A protein surface that mixes exposed hydrophobic side chains with arginines and polar loops poses a double problem: a binder has to cover the greasy parts without stranding polar groups away from water. This was the situation at a site on DNA-directed RNA polymerase subunit beta from Nocardia.

The target sequence, possibly a single domain of the protein, was: MPVLDTPVSRCRFYRSVCDLPAVVRPETDRITVRAGHIGAVTMPAVLGGQVRLHLRRHNLGGPIISHPRSKRWTYLVQPDFPQDVPTFSEMFRLNVTITSPGADIALPTPSATGVAFRLWVDQPTNPFRPSGSAVIESIRACLASGSAGSE

The starting design, a 63-residue minibinder, was: MSKEEKNLKKVRKTLKKLQKSEDPNSEEAQKYMKKLRELAEGSSYLLMVILKYPIKKIFYLNN

In silico complex, binder last:
């Protein structure tokens, strides 16, 4: 994170250090990146905590955003999602959402408004992001462990 | 109008509202997602309608 933490300097950090082509929206100080080079998988926070531990065990830890008001975590990923109905049906039933290309992904901003819309759980320090497929497989693995160790 | 047709109409209205949301991770957008899951509960037909609707494959904000 930059030493002077303003929307502009944080956006510059995202662009230059994290390979996130982010822009600042000056009226709101929101920082967004367009999905395409970057993807996102968003899930309930409880599941997100389990996936975080699972990915770290496999050396695949990457950037994670918390949305505290909706209790959801967003994983920033390389967008290699499978395009099949069974996978999307499975994710929909789990309240897991996947960004479409061209959608805006909101990133944490240091705005001093006092409202915490988005916070880093794991802030990026380099360009690394796990693949979207790996996150989906981690979700499956975490839920299988919770179902009495069936395989 | 049958009950099934009324539920389908509600699904389509909710999908349009979700498509127009500015922030798919907002409380408002999550209300729409919850409604879709409730409407599709126990109905594989409505689930398939949701998944096949051309909403950018679970589109959550613009475009």

Every structure and outcome here came from prediction, and nothing was measured.

In the starting model, binder M33, L36 and R37 of helix 2 and L47, I50 and L51 of helix 3 gathered around F92, on a target helix. Binder L51 also reached target F88 and S89, and binder M48 rested on target V85. Hydrogen bonds linked binder N25, Q30 and R37 to a polar patch comprising target S70, R72 and N95.

The first mutant, M to F at position 48 in helix 3, ranked about level with the start. Phenylalanine lay against target V85, as methionine had. The pose shifted, bringing binder F59 into a backbone hydrogen bond with target S100 and binder Y60 onto target P101, but with no net benefit. The start remained the current lead.

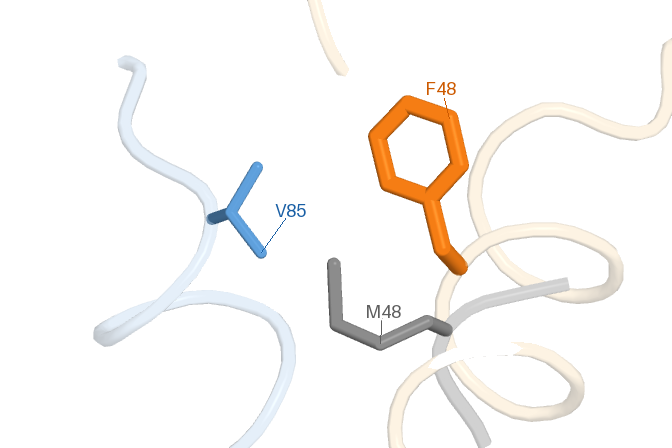
M to F at position 48 beside target V85, with the old side chain in gray, the new one in orange and the target in blue. These views use one predicted model apiece and draw its polar contacts as dashes; the description keeps to bonds found in a majority of the models.

With K to G at position 57, in the binder's C-terminal loop, the modelled interaction became far stronger. Lysine had only grazed target S100, whereas glycine formed a backbone-to-backbone hydrogen bond with it. The pose moved, and binder L61 settled onto target V85 and F88. Glycine has no side chain and allows unusual backbone angles, which probably let the loop fit more closely. This mutant became the current lead.

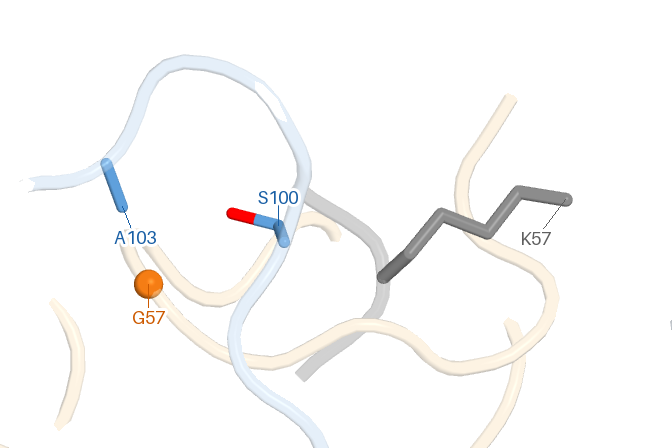
K to G at position 57 near target S100 and A103, with the old binder laid onto the new pose.

Changing E to K at position 41, in the loop after helix 2, left the ranking essentially unchanged. Neither residue made a lasting contact with the target, which may be why even a charge reversal mattered so little. Glutamate stayed.

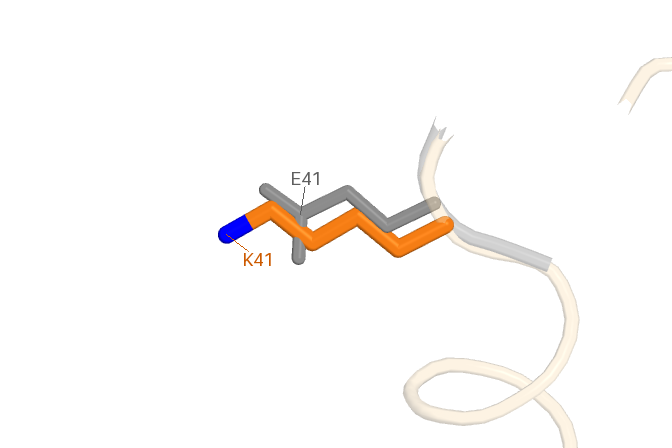
E to K at position 41, with no target residue near enough to draw.

The calculation disfavored L to F at position 51 in helix 3. The ring met the same target residues as leucine, F88, S89 and F92, and binder K56 even gained a contact with target A103. The contacts did not explain the decline, although a rigid ring may have fitted this space less comfortably.

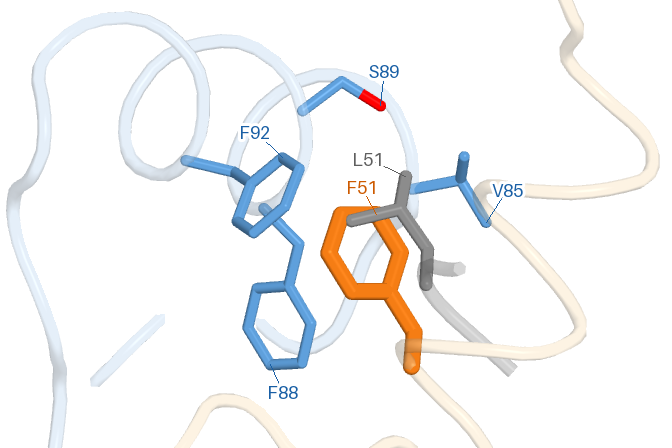
L to F at position 51 among target V85, F88, S89 and F92.

K to R at position 6 in helix 1 made no appreciable difference to the ranking and was not kept. The change preserved the positive charge, and neither side chain engaged the target steadily.

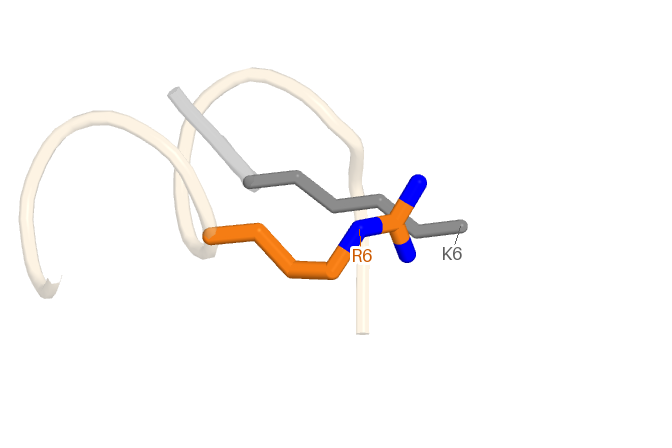
K to R at position 6, with no target residue within drawing distance.

A mutant combining L to Q at position 36, Y to T at position 60 and L to M at position 61 ranked far worse. In helix 2, binder Q36 still lay on target F92, but offered it a polar amide in place of hydrocarbon. In the loop, binder T60 brushed target Q83, F88 and S100, where tyrosine had brushed F88, and binder M61 added target D84 to the contacts with V85 and F88. Poorer hydrophobic cover for target F92 was a plausible cause, but no change was tested alone.

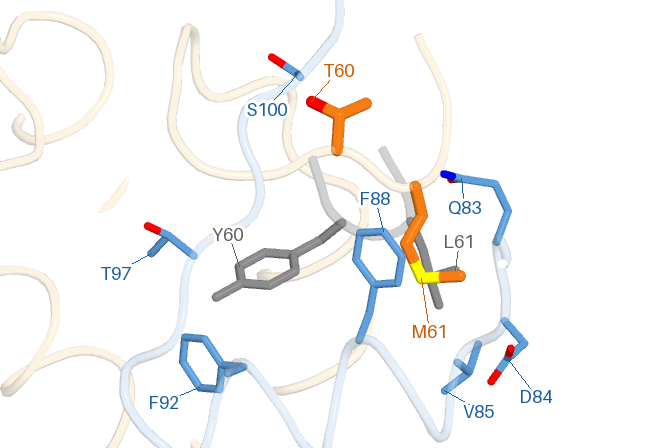
L to M at position 61 and Y to T at position 60, with target residues including Q83, D84, V85, F88 and S100.

Together, Q to L at position 30, I to L at position 50 and L to I at position 61 were heavily disfavored by the calculation. No reliable pose emerged, so the new contacts could not be read. In the current lead, binder Q30 hydrogen-bonded to target R72 and N95, binder I50 touched target F92, and binder L61 covered target V85 and F88. Leucine could not have replaced glutamine's side-chain hydrogen bonds, but altered branching at the other positions may also have mattered.

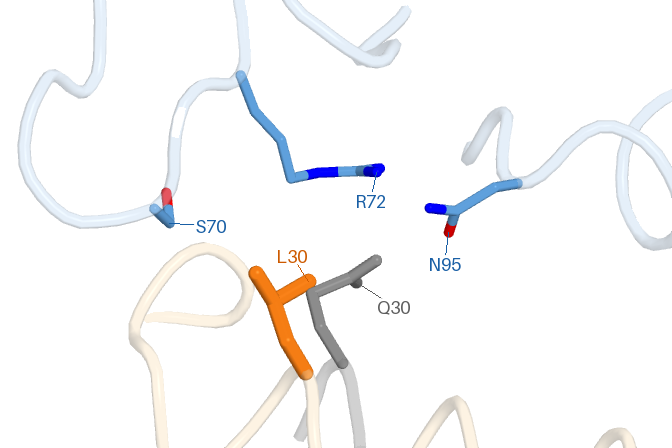
Q to L at position 30, shown with target S70, R72 and N95.

N to Y at position 25, in the loop before helix 2, weakened the modelled interaction. Tyrosine kept the contact with target T42 and the backbone hydrogen bond to S70, and it also reached target H67. However, asparagine's hydrogen bonds to target R72 and T97 disappeared, and binder L36 came off target F92. The bulky ring seemed less suited to this polar edge than a small amide.

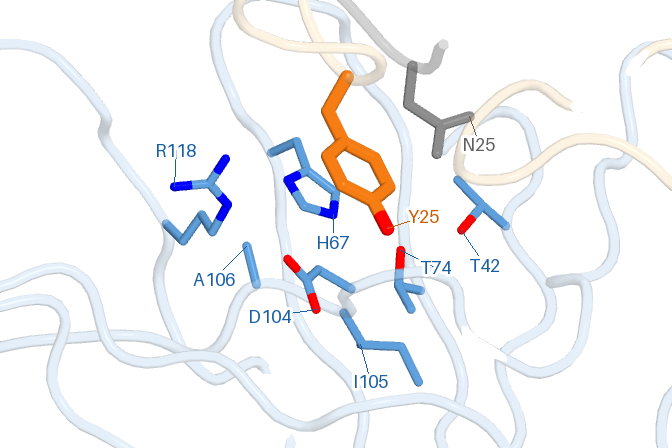
N to Y at position 25, with target residues including T42, H67, T74 and R118.

The mutant carrying L to Q at position 51 ranked far below the current lead. Glutamine touched target V85 and F88 but gave up S89 and F92, while binder M48 and L61 lost their hold on the same target helix. Alongside the phenylalanine result, this suggested that position 51 needed both hydrophobicity and something close to leucine's shape.

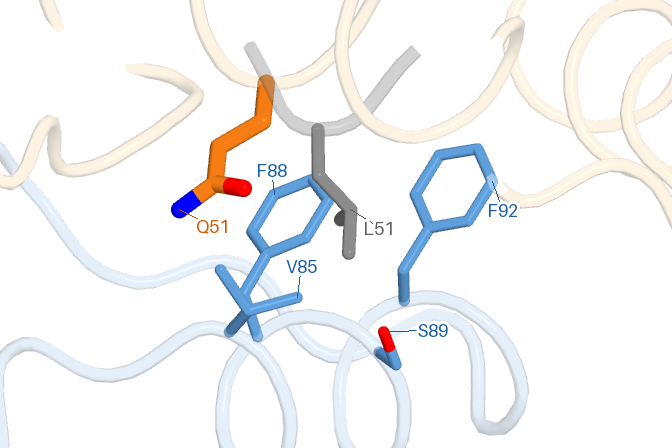
L to Q at position 51, facing target V85, F88, S89 and F92.

The calculation favored the combination of A to S at position 40, F to W at position 59 and Y to F at position 60. In helix 2, where alanine had lacked a steady partner, binder S40 hydrogen-bonded to target R93 through both side chain and backbone. Binder W59 kept phenylalanine's contacts with target Q83, I98, S100 and P101, including the backbone pairing with I98. Its larger ring also reached target F81 and F88, and a backbone hydrogen bond to S100 appeared. Binder F60 only skimmed target F88, as tyrosine had, and now F92 as well.

Elsewhere, binder L47 gained target R93, binder N25 lost its bond to target R72, and binder L61 slipped off target V85 and F88. The new hydrogen bonds and the broader ring could each have helped, but their shares were not separated. All three changes passed into the current lead.

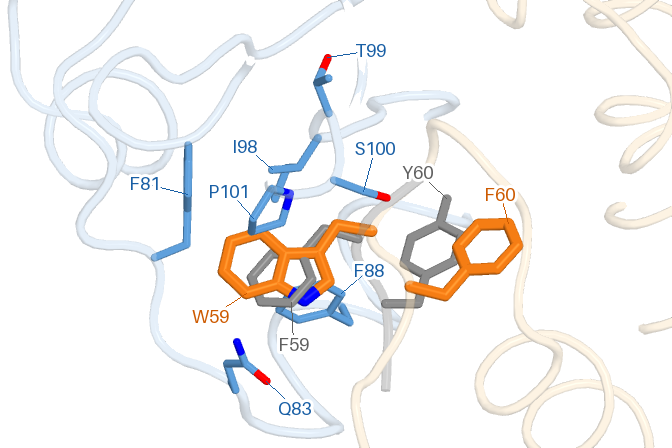
F to W at position 59 and Y to F at position 60, with target residues including F81, Q83, F88, I98 and P101.

S to V at position 21, in the loop after helix 1, ranked better and was carried forward. Neither serine nor valine held a contact with the target, but nearby binder D23 gained a salt bridge to target R118. Valine's branched side chain restricts the backbone, so it may have acted indirectly by positioning the loop.

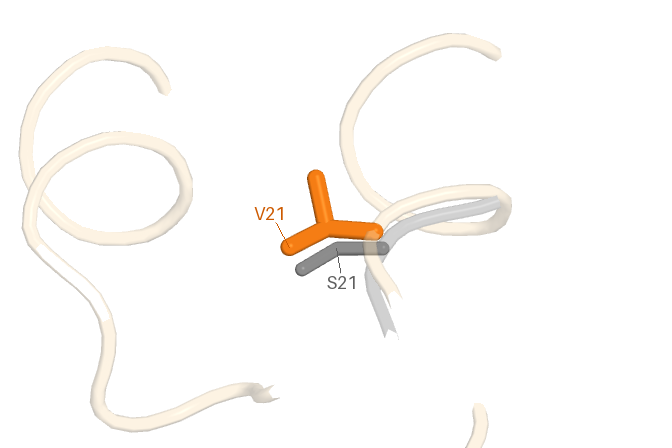
S to V at position 21, with no target residue close enough to appear.

After W to H at position 59, the modelled interaction was weaker. Histidine preserved the backbone hydrogen bonds to target I98 and S100, still lay against F88, I98 and P101, and hydrogen-bonded to target Q83. It lost tryptophan's packing against target F81, Q83 and S100, suggesting that broad ring coverage was worth more here than an added polar bond.

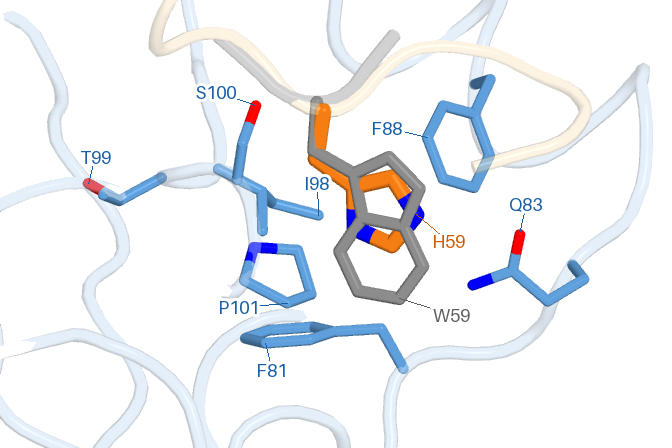
W to H at position 59, with target residues including F81, Q83, F88, I98 and S100.

Combining S to A at position 40, E to R at position 41 and L to A at position 61 gave a far worse ranking. Binder A40 lost the hydrogen bonds to target R93, and binder R41 lacked glutamate's glancing contact with that residue. Binder L61 was back on target V85 and F88 in the current lead, but alanine reached only F88. Because polar and hydrophobic contacts went together, the cost could not be assigned to one change.

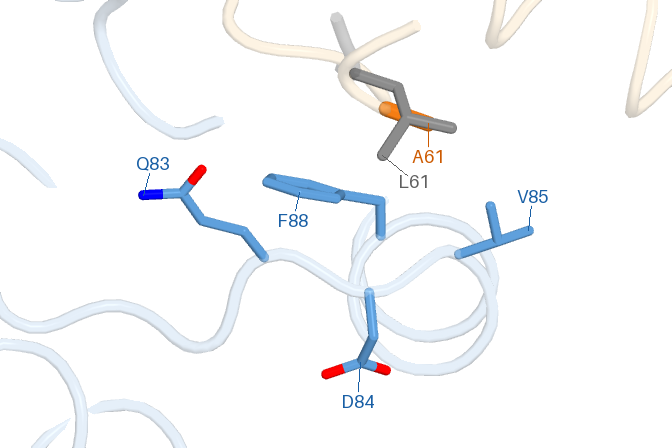
L to A at position 61 beside target Q83, D84, V85 and F88.

N to Y at position 25, now made on the updated lead, was again disfavored by the calculation. Both residues touched target H67 and made the backbone hydrogen bond to S70. The losses lay far along the chain, where binder G57 and I58 no longer bonded to target S100. In both backgrounds tyrosine came with a loss elsewhere, hinting that its bulk disturbed how the binder sat.

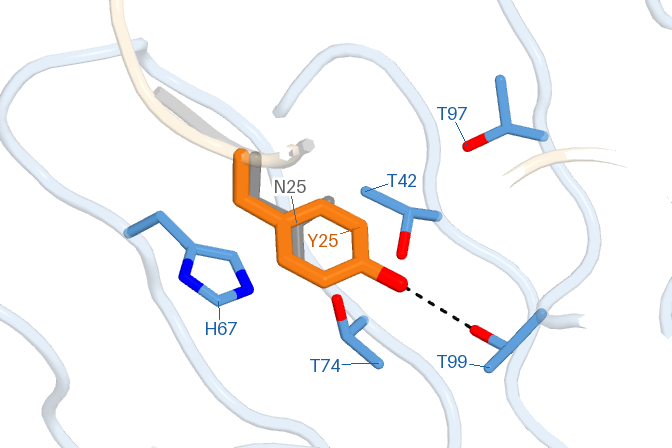
N to Y at position 25, shown with target T42, H67, T74, T97 and T99.

G to E at position 57 ranked worse. Glycine's backbone pairing with target S100 gave way to faint contacts with T99, S100 and A103, and binder W59 lost target F81 and P101. Since both lysine and glutamate trailed glycine, side-chain bulk or backbone geometry seemed a likelier explanation than the sign of the charge.

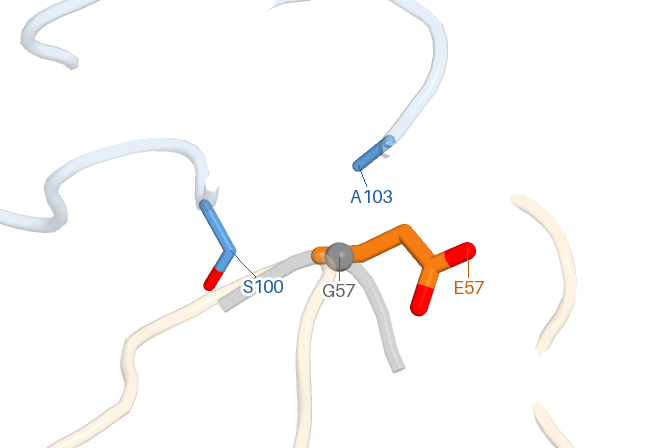
G to E at position 57 next to target S100 and A103.

The change of L to F at position 47 in helix 3 made the modelled interaction much weaker. Phenylalanine stayed on target S89 and F92 but lost R93. Binder S40 also lost its backbone bond to target R93, binder L51 left target S89, and binder G57 parted from target S100. Such scattered losses suggested that the larger ring wedged the surfaces apart.

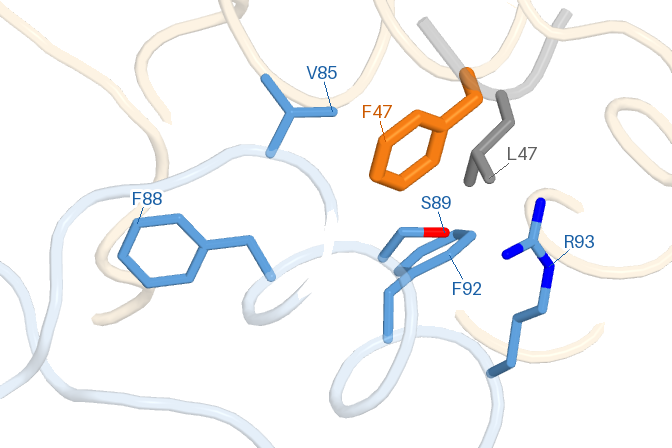
L to F at position 47 among target V85, F88, S89, F92 and R93.

The calculation was largely indifferent to G to D at position 42, in the loop between helices 2 and 3. Glycine had grazed target R93, and aspartate found no steady partner. Binder L47 lost target S89 and binder G57 lost its pairing with target S100, so that bond alone probably did not account for glycine's advantage at position 57. The current lead was retained.

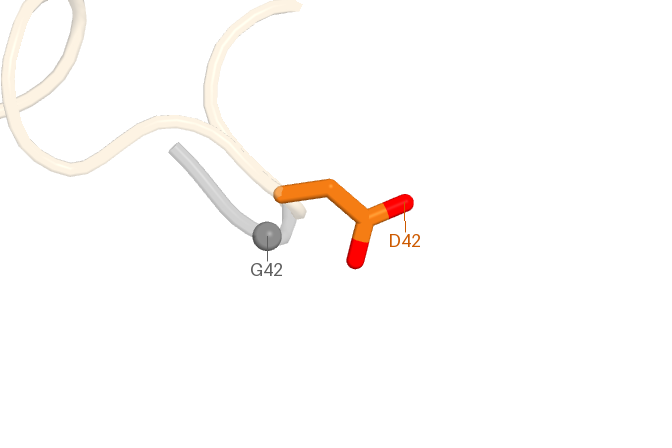
G to D at position 42, with no target residue near enough to show.

E to H at position 27 in helix 2 also ranked about the same and was not adopted. Glutamate had rested against target R69 and S70, which histidine only brushed, and binder L47 lost target S89. These contacts apparently contributed little.

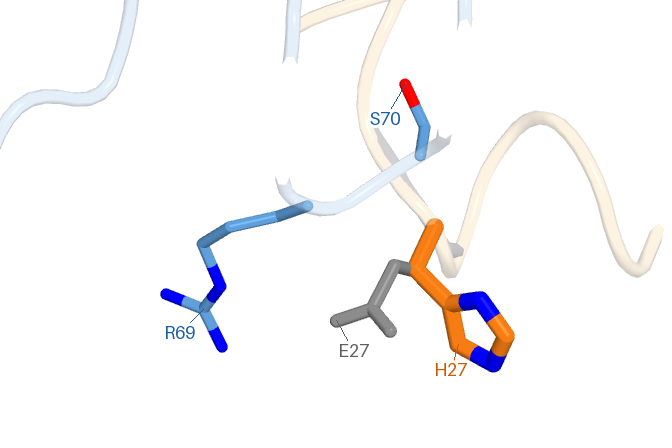
E to H at position 27 alongside target R69 and S70.

The mutant with L to D at position 61 ranked worse. Leucine had covered target V85 and F88, but the short, charged aspartate hardly reached them, as might be expected beside a hydrophobic patch. Binder G57 gained a backbone hydrogen bond to target S100, while binder I58 and W59 lost theirs and W59 also left target F81.

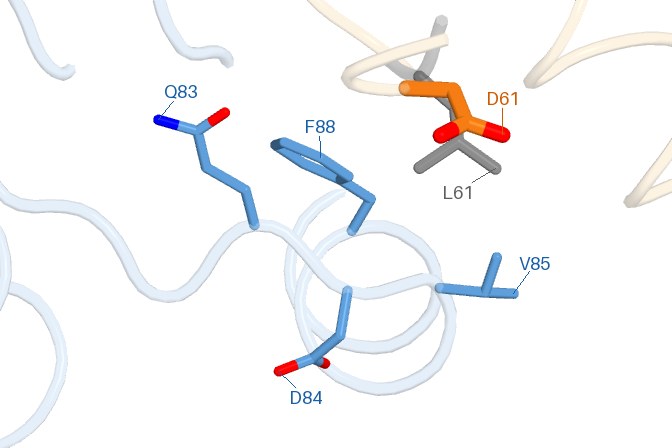
L to D at position 61 near target Q83, D84, V85 and F88.

The best design overall was the lead established by S to V at position 21, which also carried A to S at position 40, K to G at position 57, F to W at position 59 and Y to F at position 60. It ranked far better than the start and had a confidently predicted interface.

Its sequence was: MSKEEKNLKKVRKTLKKLQKVEDPNSEEAQKYMKKLRELSEGSSYLLMVILKYPIKGIWFLNN

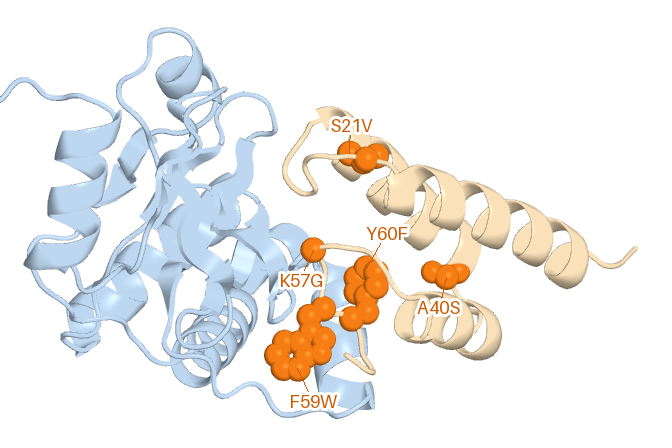
The whole final complex, with the target in pale blue, the binder in pale orange and the side chains that differ from the start as orange spheres.

The predictions favored a closely fitted hydrophobic cover over target V85, F88 and F92, supplied by binder M33, L36, L47, M48, I50, L51, F60 and L61. Leucine was preferred to phenylalanine at binder positions 47 and 51, to glutamine at 51 and to aspartate at 61. Beside this patch, they favored a binder loop running backbone to backbone along target I98 and S100, with glycine at position 57 and a large aromatic, tryptophan, at 59.

Around that core, the favored design met polar groups with polar groups: binder N25 at target S70, binder Q30 at target R72 and N95, binder R37 at target N95, binder S40 at target R93, and binder D23 at target R118, perhaps helped by valine at position 21. The single changes tried at binder positions 6, 27, 41, 42 and 48 mattered little. By these predictions, the things to avoid were extra bulk or polarity among the central leucines, tyrosine at position 25, a long side chain at 57, a small polar ring at 59 and a negative charge at 61.